Swapping side chains on a minibinder for a ribonuclease HI family protein

The target, a ribonuclease HI family protein from a Chloroflexia bacterium: MGSARPPVAPSPPPRKPARAVPGANYTLVFDGGSLGNPGKGYGSYEIVSPGGSLAARRVEFGNGMTNNQAEFRALLAGLEDLLERVGPSASELSIAIRGDSQLVIRGLTGEWRVKHPGLQPLHRQAGDMLKRFGSVDLAWHPRRESVRTFGH

The starting binder, 72 residues long: QADFYEFNLDDPAHQREFRRFLRRLRAEGRPASALEVLLPAGPERLAALLEDPDEPLSPDDGVVSVVVPRRR

Here is the predicted structure of the unmutated complex.
């Protein structure tokens, strides 16, 4: 009996790789949602560089989750993955972040203040992670881009 | 800009908070047309609830999100 337990299988490849944002060292695309109201939460993210895709993951978040909570958690999962990869170098890097959640994007740009207690810890955690990077380019993209990459 | 609020109306505590929120908006004189509704509850349902905050809530109201522009 060796240590030959198979590795966790990678997520299925994205339908199409996320578009790298010109001028960014990394581009992170995320999408989250829930089945039902509230319901079972899920998320996907992809990290790309000009050299190609570095990571693509689908994550299950469990029950009792709103769509907006799942969007934040998908972003957090992607940010945690990227920070693990780049480590202390994050402060020298530019990242672009894209998603189809107005709340996540506008909440993190400061355009909207997030008043919901169930979202505030997630918003704060994401903001703290973003501060680790040298520059961050947050922009909304239409749902068609999420469907293009993640199928949903 | 604005303040984002969200209520899960399957939760009775959130229903109470939502009614309190609606009464506050009415007392401030905010018309429904000045609010942005970003979720499936739809602007007509929100307008009706704002006009009568005691109107019965339904499990089908689900998760309601409201964007309230800050006054100035």
């Amino acid at each position: 009996m060796g240590s030959a337990r198979p590795p966790v299988a990678p997520s299925p490849p994205p339908r199409k790789p996320a578009r790298a944002v010109p001028g960014a060292n990394y581009t992170l695309v995320f999408d989250g949602g829930s089945l039902g109201n509230p319901g079972k939460g899920y998320g996907s993210y992809e990290i790309v560089s000009p050299g190609g895709s570095l990571a693509a993951r689908r994550v299950e978040f469990g029950n009792g989750m709103t769509n907006n909570q799942a969007e934040f958690r998908a972003l957090l999962a992607g940010l945690e993955d990227l920070l693990e990869r780049v480590g202390p170098s994050a402060s020298e890097l530019s990242i672009a972040i894209r998603g189809d959640s107005q709340l996540v994007i506008r909440g993190l740009t400061g355009e909207w203040r997030v008043k919901h207690p169930g979202l505030q810890p997630l918003h704060r955690q994401a903001g703290d992670m973003l501060k680790r990077f040298g520059s961050v380019d947050l922009a909304w993209h239409p749902r068609r881009e999420s469907v293009r990459t993640f199928g949903h | 800009q604005a303040d984002f609020y969200e209520f899960n109306l399957d939760d009775p505590a959130h229903q109470r908070e939502f009614r309190r929120f609606l009464r506050r908006l009415r007392a401030e004189g905010r018309p429904a047309s000045a609010l942005e509704v970003l979720l499936p509850a739809g602007p007509e349902r929100l307008a009706a609830l704002l006009e009568d905050p005691d109107e019965p809530l339904s499990p089908d109201d689900g998760v309601v999100s409201v964007v309230v522009p800050r006054r100035r």

The site includes the target's strand residues W112, R113 and V114, helix residues N68, Q102, L103 and L119, and loop residues such as N37, P38, T66, E111, K115 and H116. The binder's first strand runs alongside the target's strand, paired through backbone hydrogen bonds. Every structure and outcome here is a computed prediction, and no binding has been measured. Each step makes its swaps on the template, the best design so far.

Step 1. The binder's F4, in the first strand, rests against the target's L103, W112 and L119 and pairs its backbone with R113 and K115. Its loop residue D10 only grazes the target's P38. Does F4I/D10H give better predicted affinity than the template has?

Result: No, poorer predicted affinity. The model cannot place this variant reliably, so its contacts are unknown. Isoleucine may fill the hydrophobic patch less well than a flat ring, though D10H could also contribute.

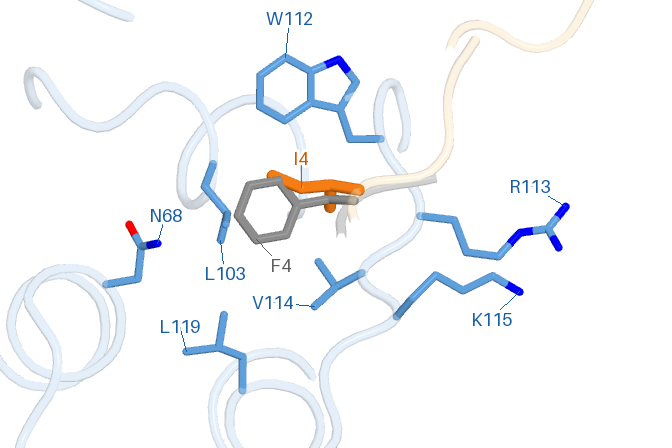
F4I near the target's L103, W112 and L119, with the old side chain gray, the new one orange and target residues blue. Only one of the repeated predictions is pictured each time, with dashes for its possible hydrogen bonds; the description keeps to bonds found in a majority of the models.

Step 2. Next to F4 and its hydrophobic contacts, the binder's Y5 lies against the target's K115, and its F7 brushes H116. True or false: F4M/Y5N/F7A strengthens predicted binding.

Result: False; predicted binding gets much weaker, and no dependable pose emerges. Removing three aromatic rings probably costs packing and may unsettle the strand itself.

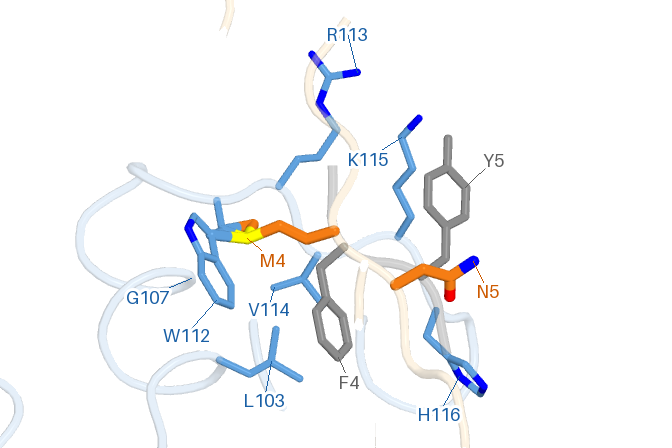
F4M and Y5N near the target's L103, W112 and K115.

Step 3. The binder's V63, in the third strand, touches the target's N37 and T66. In its loops, D61 has no lasting contact and R70 lies against the target's like-charged R113. True or false: relative to the template, D61N/V63Y/R70H would favor binding in the model.

Result: False; it is predicted to disfavor binding. The pose is uncertain, leaving the cause open. Any relief from removing the positive charge at 70 is not enough to carry this combination.

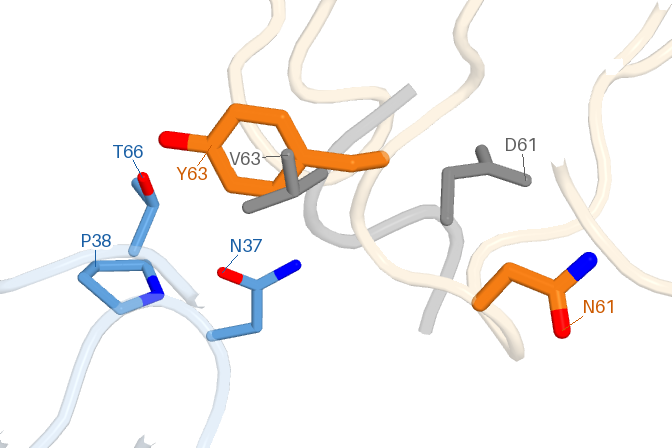
V63Y and D61N with the target's N37, P38 and T66.

Step 4. The binder's F7 has only a glancing contact with the target's H116, while V63 meets N37 and T66 and R70 meets R113. Tell me whether F7Y/V63S/R70K leaves modelled binding better or worse.

Result: Worse in the model, with no trustworthy pose. Two swaps are conservative, which casts suspicion on V63S. Valine suits a strand and may fit here better than either small serine or bulky tyrosine.

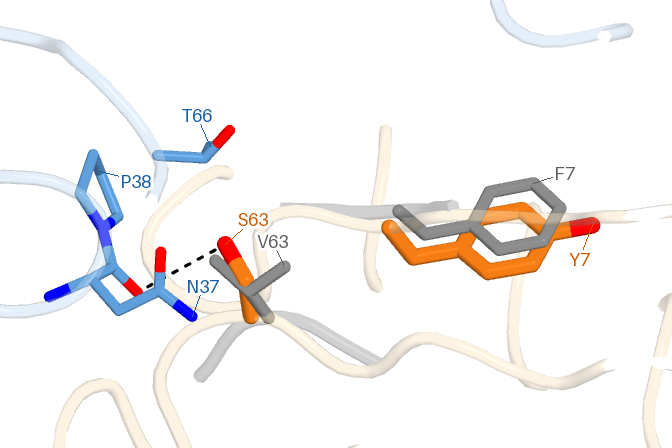
V63S and F7Y with the target's N37, P38 and T66.

Step 5. The binder's A2 forms backbone hydrogen bonds with the target's E111 and R113, and its loop residue G62 skims N37. Explain how A2K/G62L changes predicted binding.

Result: It erodes predicted binding. The variant has no settled pose to inspect. Lysine adds positive charge near the target's R113, and leucine may strain a loop that relies on glycine's flexibility, so either could be responsible.

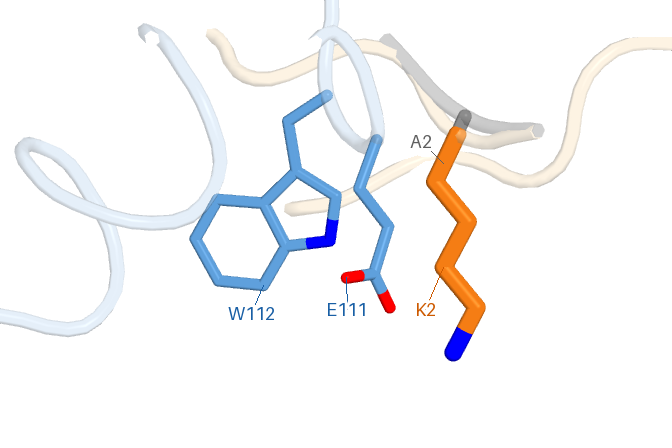
A2K beside the target's E111 and W112.

Step 6. The binder's E6, in the first strand, hydrogen-bonds to the target's T66, N68 and H116 and nestles against L119. V63 touches N37 and T66, and R70 touches R113. Does E6S/V63T/R70D improve on the template's computed affinity?

Result: No, computed affinity is poorer, and the placement is unreliable. Serine is probably too short to span glutamate's partners, and an acid at 70, which might attract R113, does not rescue the set.

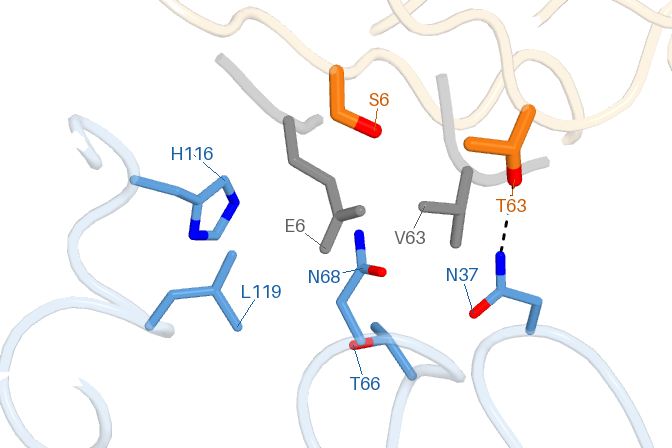
E6S and V63T among the target's N37, T66, N68, H116 and L119.

Step 7. The binder's N8, in the first strand, leans on the target's P38, and its S65, in the third, just reaches N68. True or false: N8E/S65W is expected to strengthen binding.

Result: False; binding is expected to weaken. Without a credible pose, the cause is unclear. Tryptophan may crowd the interface, or a charge at 8 may be unwelcome. The starting design remains the template.

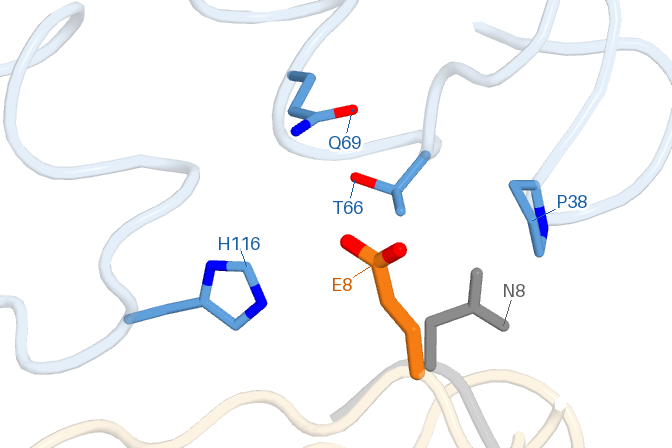
N8E near the target's P38, T66, Q69 and H116.

Step 8. The binder's H14, in the first helix, grazes the target's H116, and its E36, in the second strand, grazes W112. E51, in the second helix, has no regular partner on the target. True or false: relative to the template, H14E/E36Q/E51R would favor predicted binding.

Result: True, the prediction improves, and this becomes the template. E14 hydrogen-bonds to H116 and sits against it, Q36 lightly touches Q102 and W112, and R51 stays clear of the target. The binder's E6 and V63 lose their respective hydrogen bond and packing with T66. A carboxylate is a good acceptor for histidine, making E14 the likeliest contributor, though the swaps are not tested separately.

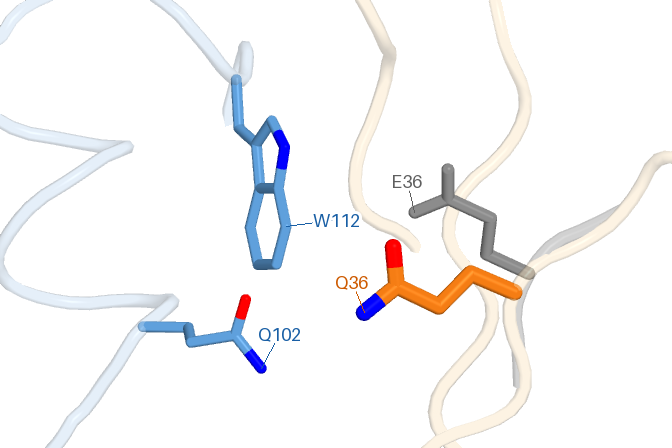
E36Q beside the target's Q102 and W112.

Step 9. In the first strand, the binder's D3 forms a salt bridge with the target's R113 and touches K115. Its E6 hydrogen-bonds to N68 and lies against H116 and L119. Tell me whether D3E/E6R leaves predicted binding better or worse.

Result: Far worse in the prediction, which finds no reliable pose. D3E keeps its charge, so the stronger suspect is E6R, which puts a long, positive hydrogen-bond donor where an acceptor sat.

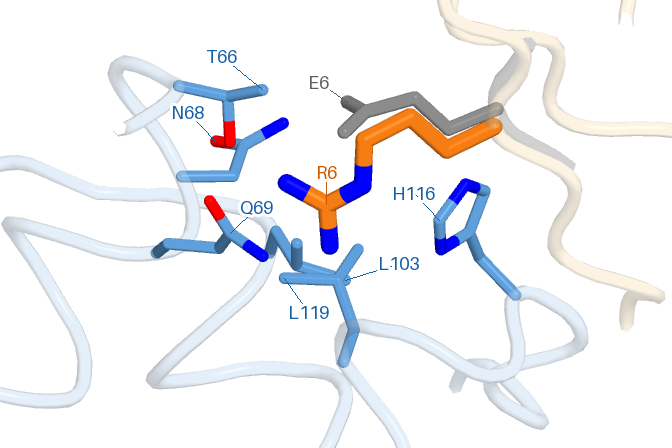
E6R laid onto the template's pose, near the target's N68, H116 and L119.

Step 10. The binder's Y5 rests on the target's K115, while its L46, in the second helix, makes no consistent target contact. Explain briefly how Y5H/L46F changes modelled binding.

Result: It boosts modelled binding, and both swaps join the template. H5 still rests on K115, F46 remains off the interface, and the binder's L38 loses contact with the target's W112. These contacts do not explain the gain; F46 might help the binder's own packing.

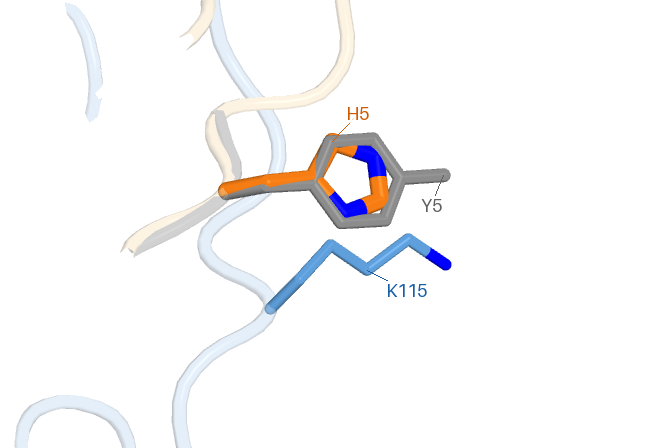
Y5H beside the target's K115.

Step 11. The binder's D3 is salt-bridged to the target's R113 and touches K115, while its R70 holds a like charge near R113. Does D3Y/R70E give better predicted affinity than the template has?

Result: No, much poorer predicted affinity. Y3 lies against R113 and K115 but cannot make the salt bridge, and E70 finds no stable partner. Packing alone seems a poor substitute for an acid between these basic residues, although R70E may share the cost.

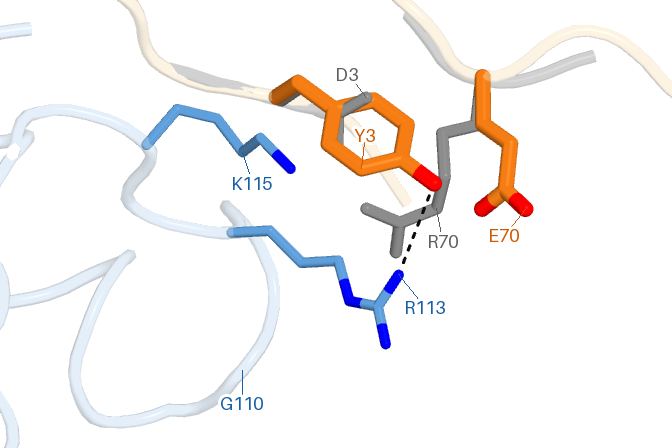
D3Y and R70E with the target's G110, R113 and K115.

Step 12. The binder's E14 hydrogen-bonds to the target's H116, and its Q36 brushes Q102 and W112. True or false: E14R/Q36N strengthens computed binding.

Result: False; computed binding falls sharply. Neither new residue keeps a steady hold on the target. Arginine cannot take over as an acceptor and asparagine has less reach, which fits the idea that these positions contributed in step 8.

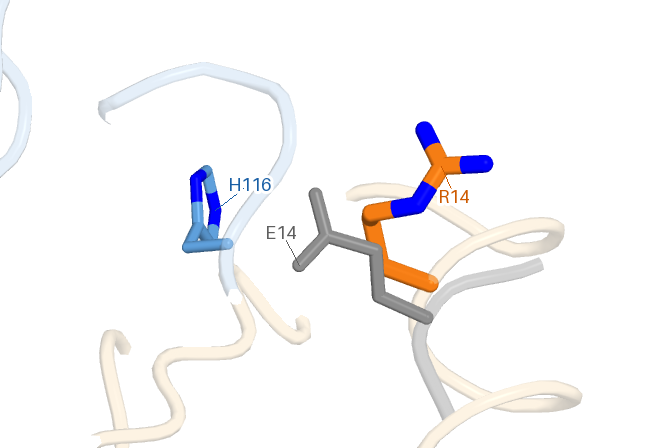
E14R with the target's H116.

Step 13. The binder's A2 pairs through its backbone with the target's E111 and R113, and its H5 lies on K115. True or false: relative to the template, A2N/H5E would favor binding in the model.

Result: False; predicted binding is about the same, and the template stays. N2 keeps the backbone pairing and E5 adds a salt bridge to K115. The binder's Q1 gains a hydrogen bond to the backbone of the target's G110 and touches W112 and R113, but F4 loses L119. The gains may be offset by that loss, and an exposed salt bridge is often worth little.

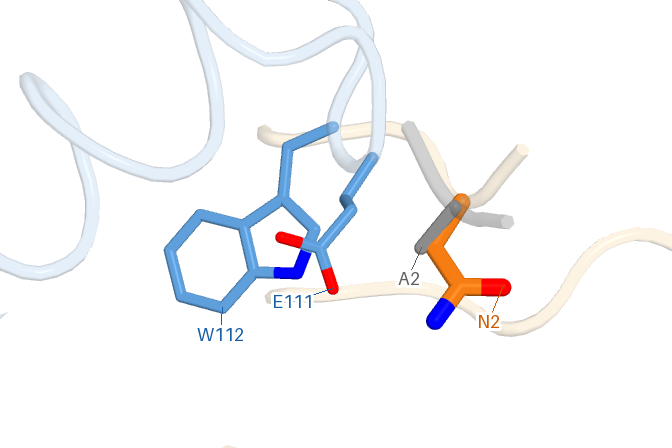
A2N beside the target's E111 and W112.

Step 14. The binder's F4 contacts the target's L103, W112 and L119, its E6 hydrogen-bonds to N68 and touches H116, and its R70 is near R113. Tell me whether F4Y/E6A/R70K is expected to bind better or worse than the template.

Result: Much worse, by prediction, with the pose left in doubt. Tyrosine keeps a ring but brings a hydroxyl to a hydrophobic patch, and alanine has no side-chain group to bond with N68. Both could hurt.

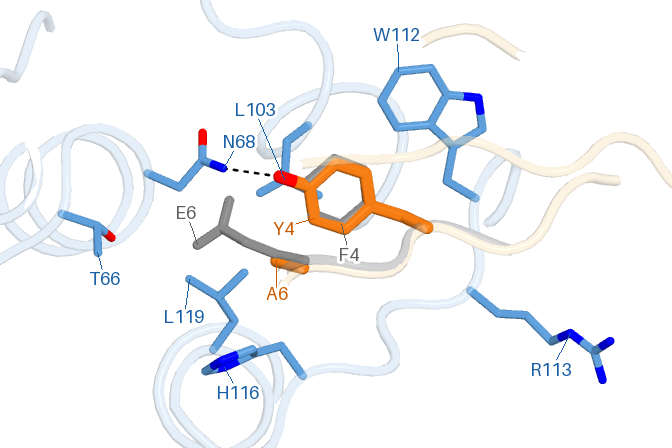
F4Y and E6A among the target's N68, L103, W112, H116 and L119.

Step 15. The binder's A2 is backbone-paired with the target's E111 and R113, and its E6 engages N68 and H116. Explain how A2M/E6S changes predicted binding.

Result: It severely erodes predicted binding. M2 preserves the pairing and adds contact with W112, while S6 still touches H116 but loses the hydrogen bond to N68. That lost bond is the likelier cause, since every variant replacing E6 fares poorly.

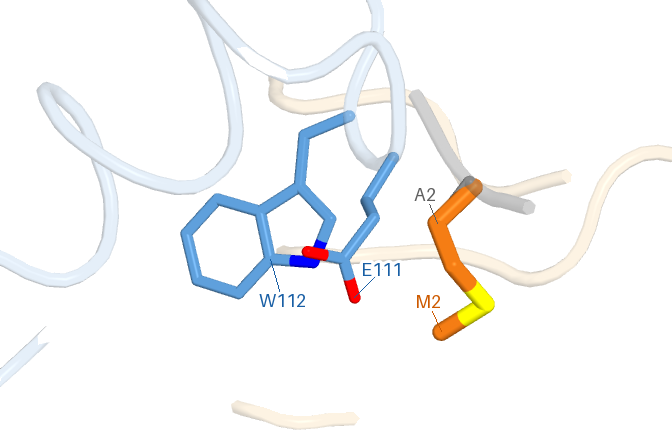
A2M beside the target's E111 and W112.

Step 16. The binder's F4 sits on the target's L103, W112 and L119, its E14 bonds to H116, and its R70 neighbors R113. Does F4D/E14K/R70Y raise modelled affinity above the template's?

Result: No, modelled affinity is far poorer, and no convincing pose is found. Aspartate would put a charge against a hydrophobic surface, while lysine, like arginine earlier, removes the acceptor for H116.

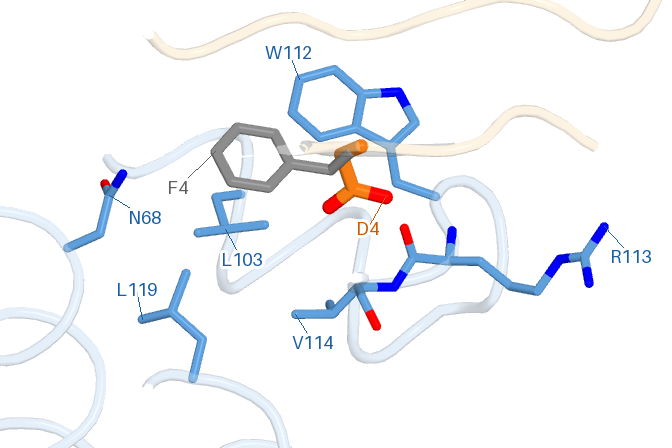
F4D laid onto the template's pose, near the target's L103, W112 and L119.

Step 17. The binder's N8 now only skims the target's P38, and its loop residue G29 has no persistent target contact. True or false: N8Q/G29R strengthens predicted binding.

Result: True, predicted binding improves, and both swaps are kept. Q8 settles against the target's T66, while R29 stays off the interface. Glutamine may help by offering extra reach without the charge of the glutamate in step 7, though an indirect effect of G29R is possible.

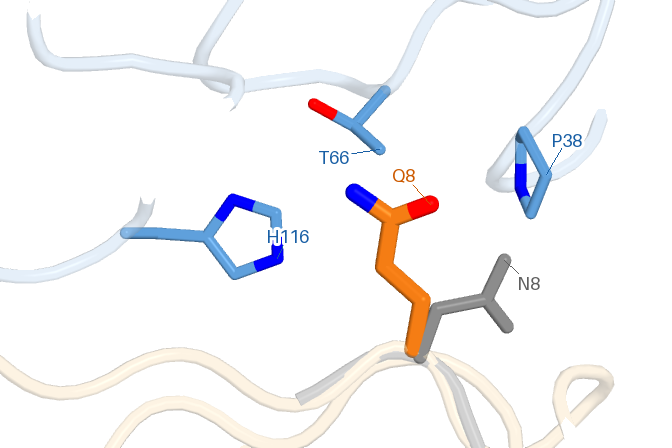
N8Q with the target's P38, T66 and H116.

The best design overall is that of step 17, carrying Y5H/N8Q/H14E/G29R/E36Q/L46F/E51R. It is predicted to bind far better than the start, with a confidently modelled interface.

Its sequence: QADFHEFQLDDPAEQREFRRFLRRLRAERRPASALQVLLPAGPERFAALLRDPDEPLSPDDGVVSVVVPRRR

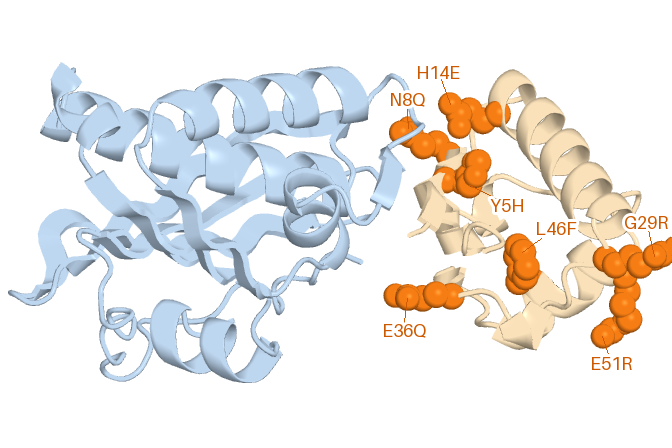
The final complex, with the target pale blue, the binder pale orange and side chains that differ from the start as orange spheres.

What does this target want from a binder? Because swaps always come in groups, preferences at single positions are inferences. The predictions favor a strand whose backbone at positions 2 and 4 pairs with the target's E111, R113 and K115. On that strand they favor aspartate at 3 for R113, phenylalanine at 4 for the L103, W112 and L119 patch, and glutamate at 6 for N68 and H116. Position 5, against K115, is more forgiving, accommodating tyrosine, histidine or glutamate.

Around this core, the predictions favor glutamate at 14 to hydrogen-bond with the target's H116, glutamine at 8 to reach T66, and glutamine at 36 beside W112 and M1. The binder's V63 and V67 supply packing against the target's N37 and W112.

The changes to avoid, by these predictions, are replacing F4, shortening E6, putting a positive charge at 6 or 14, and giving up the salt bridge at 3. The binder's R70 looks unfavorable beside the target's R113, yet every variant replacing it is predicted to bind worse, always with other swaps present, so nothing here supports changing it.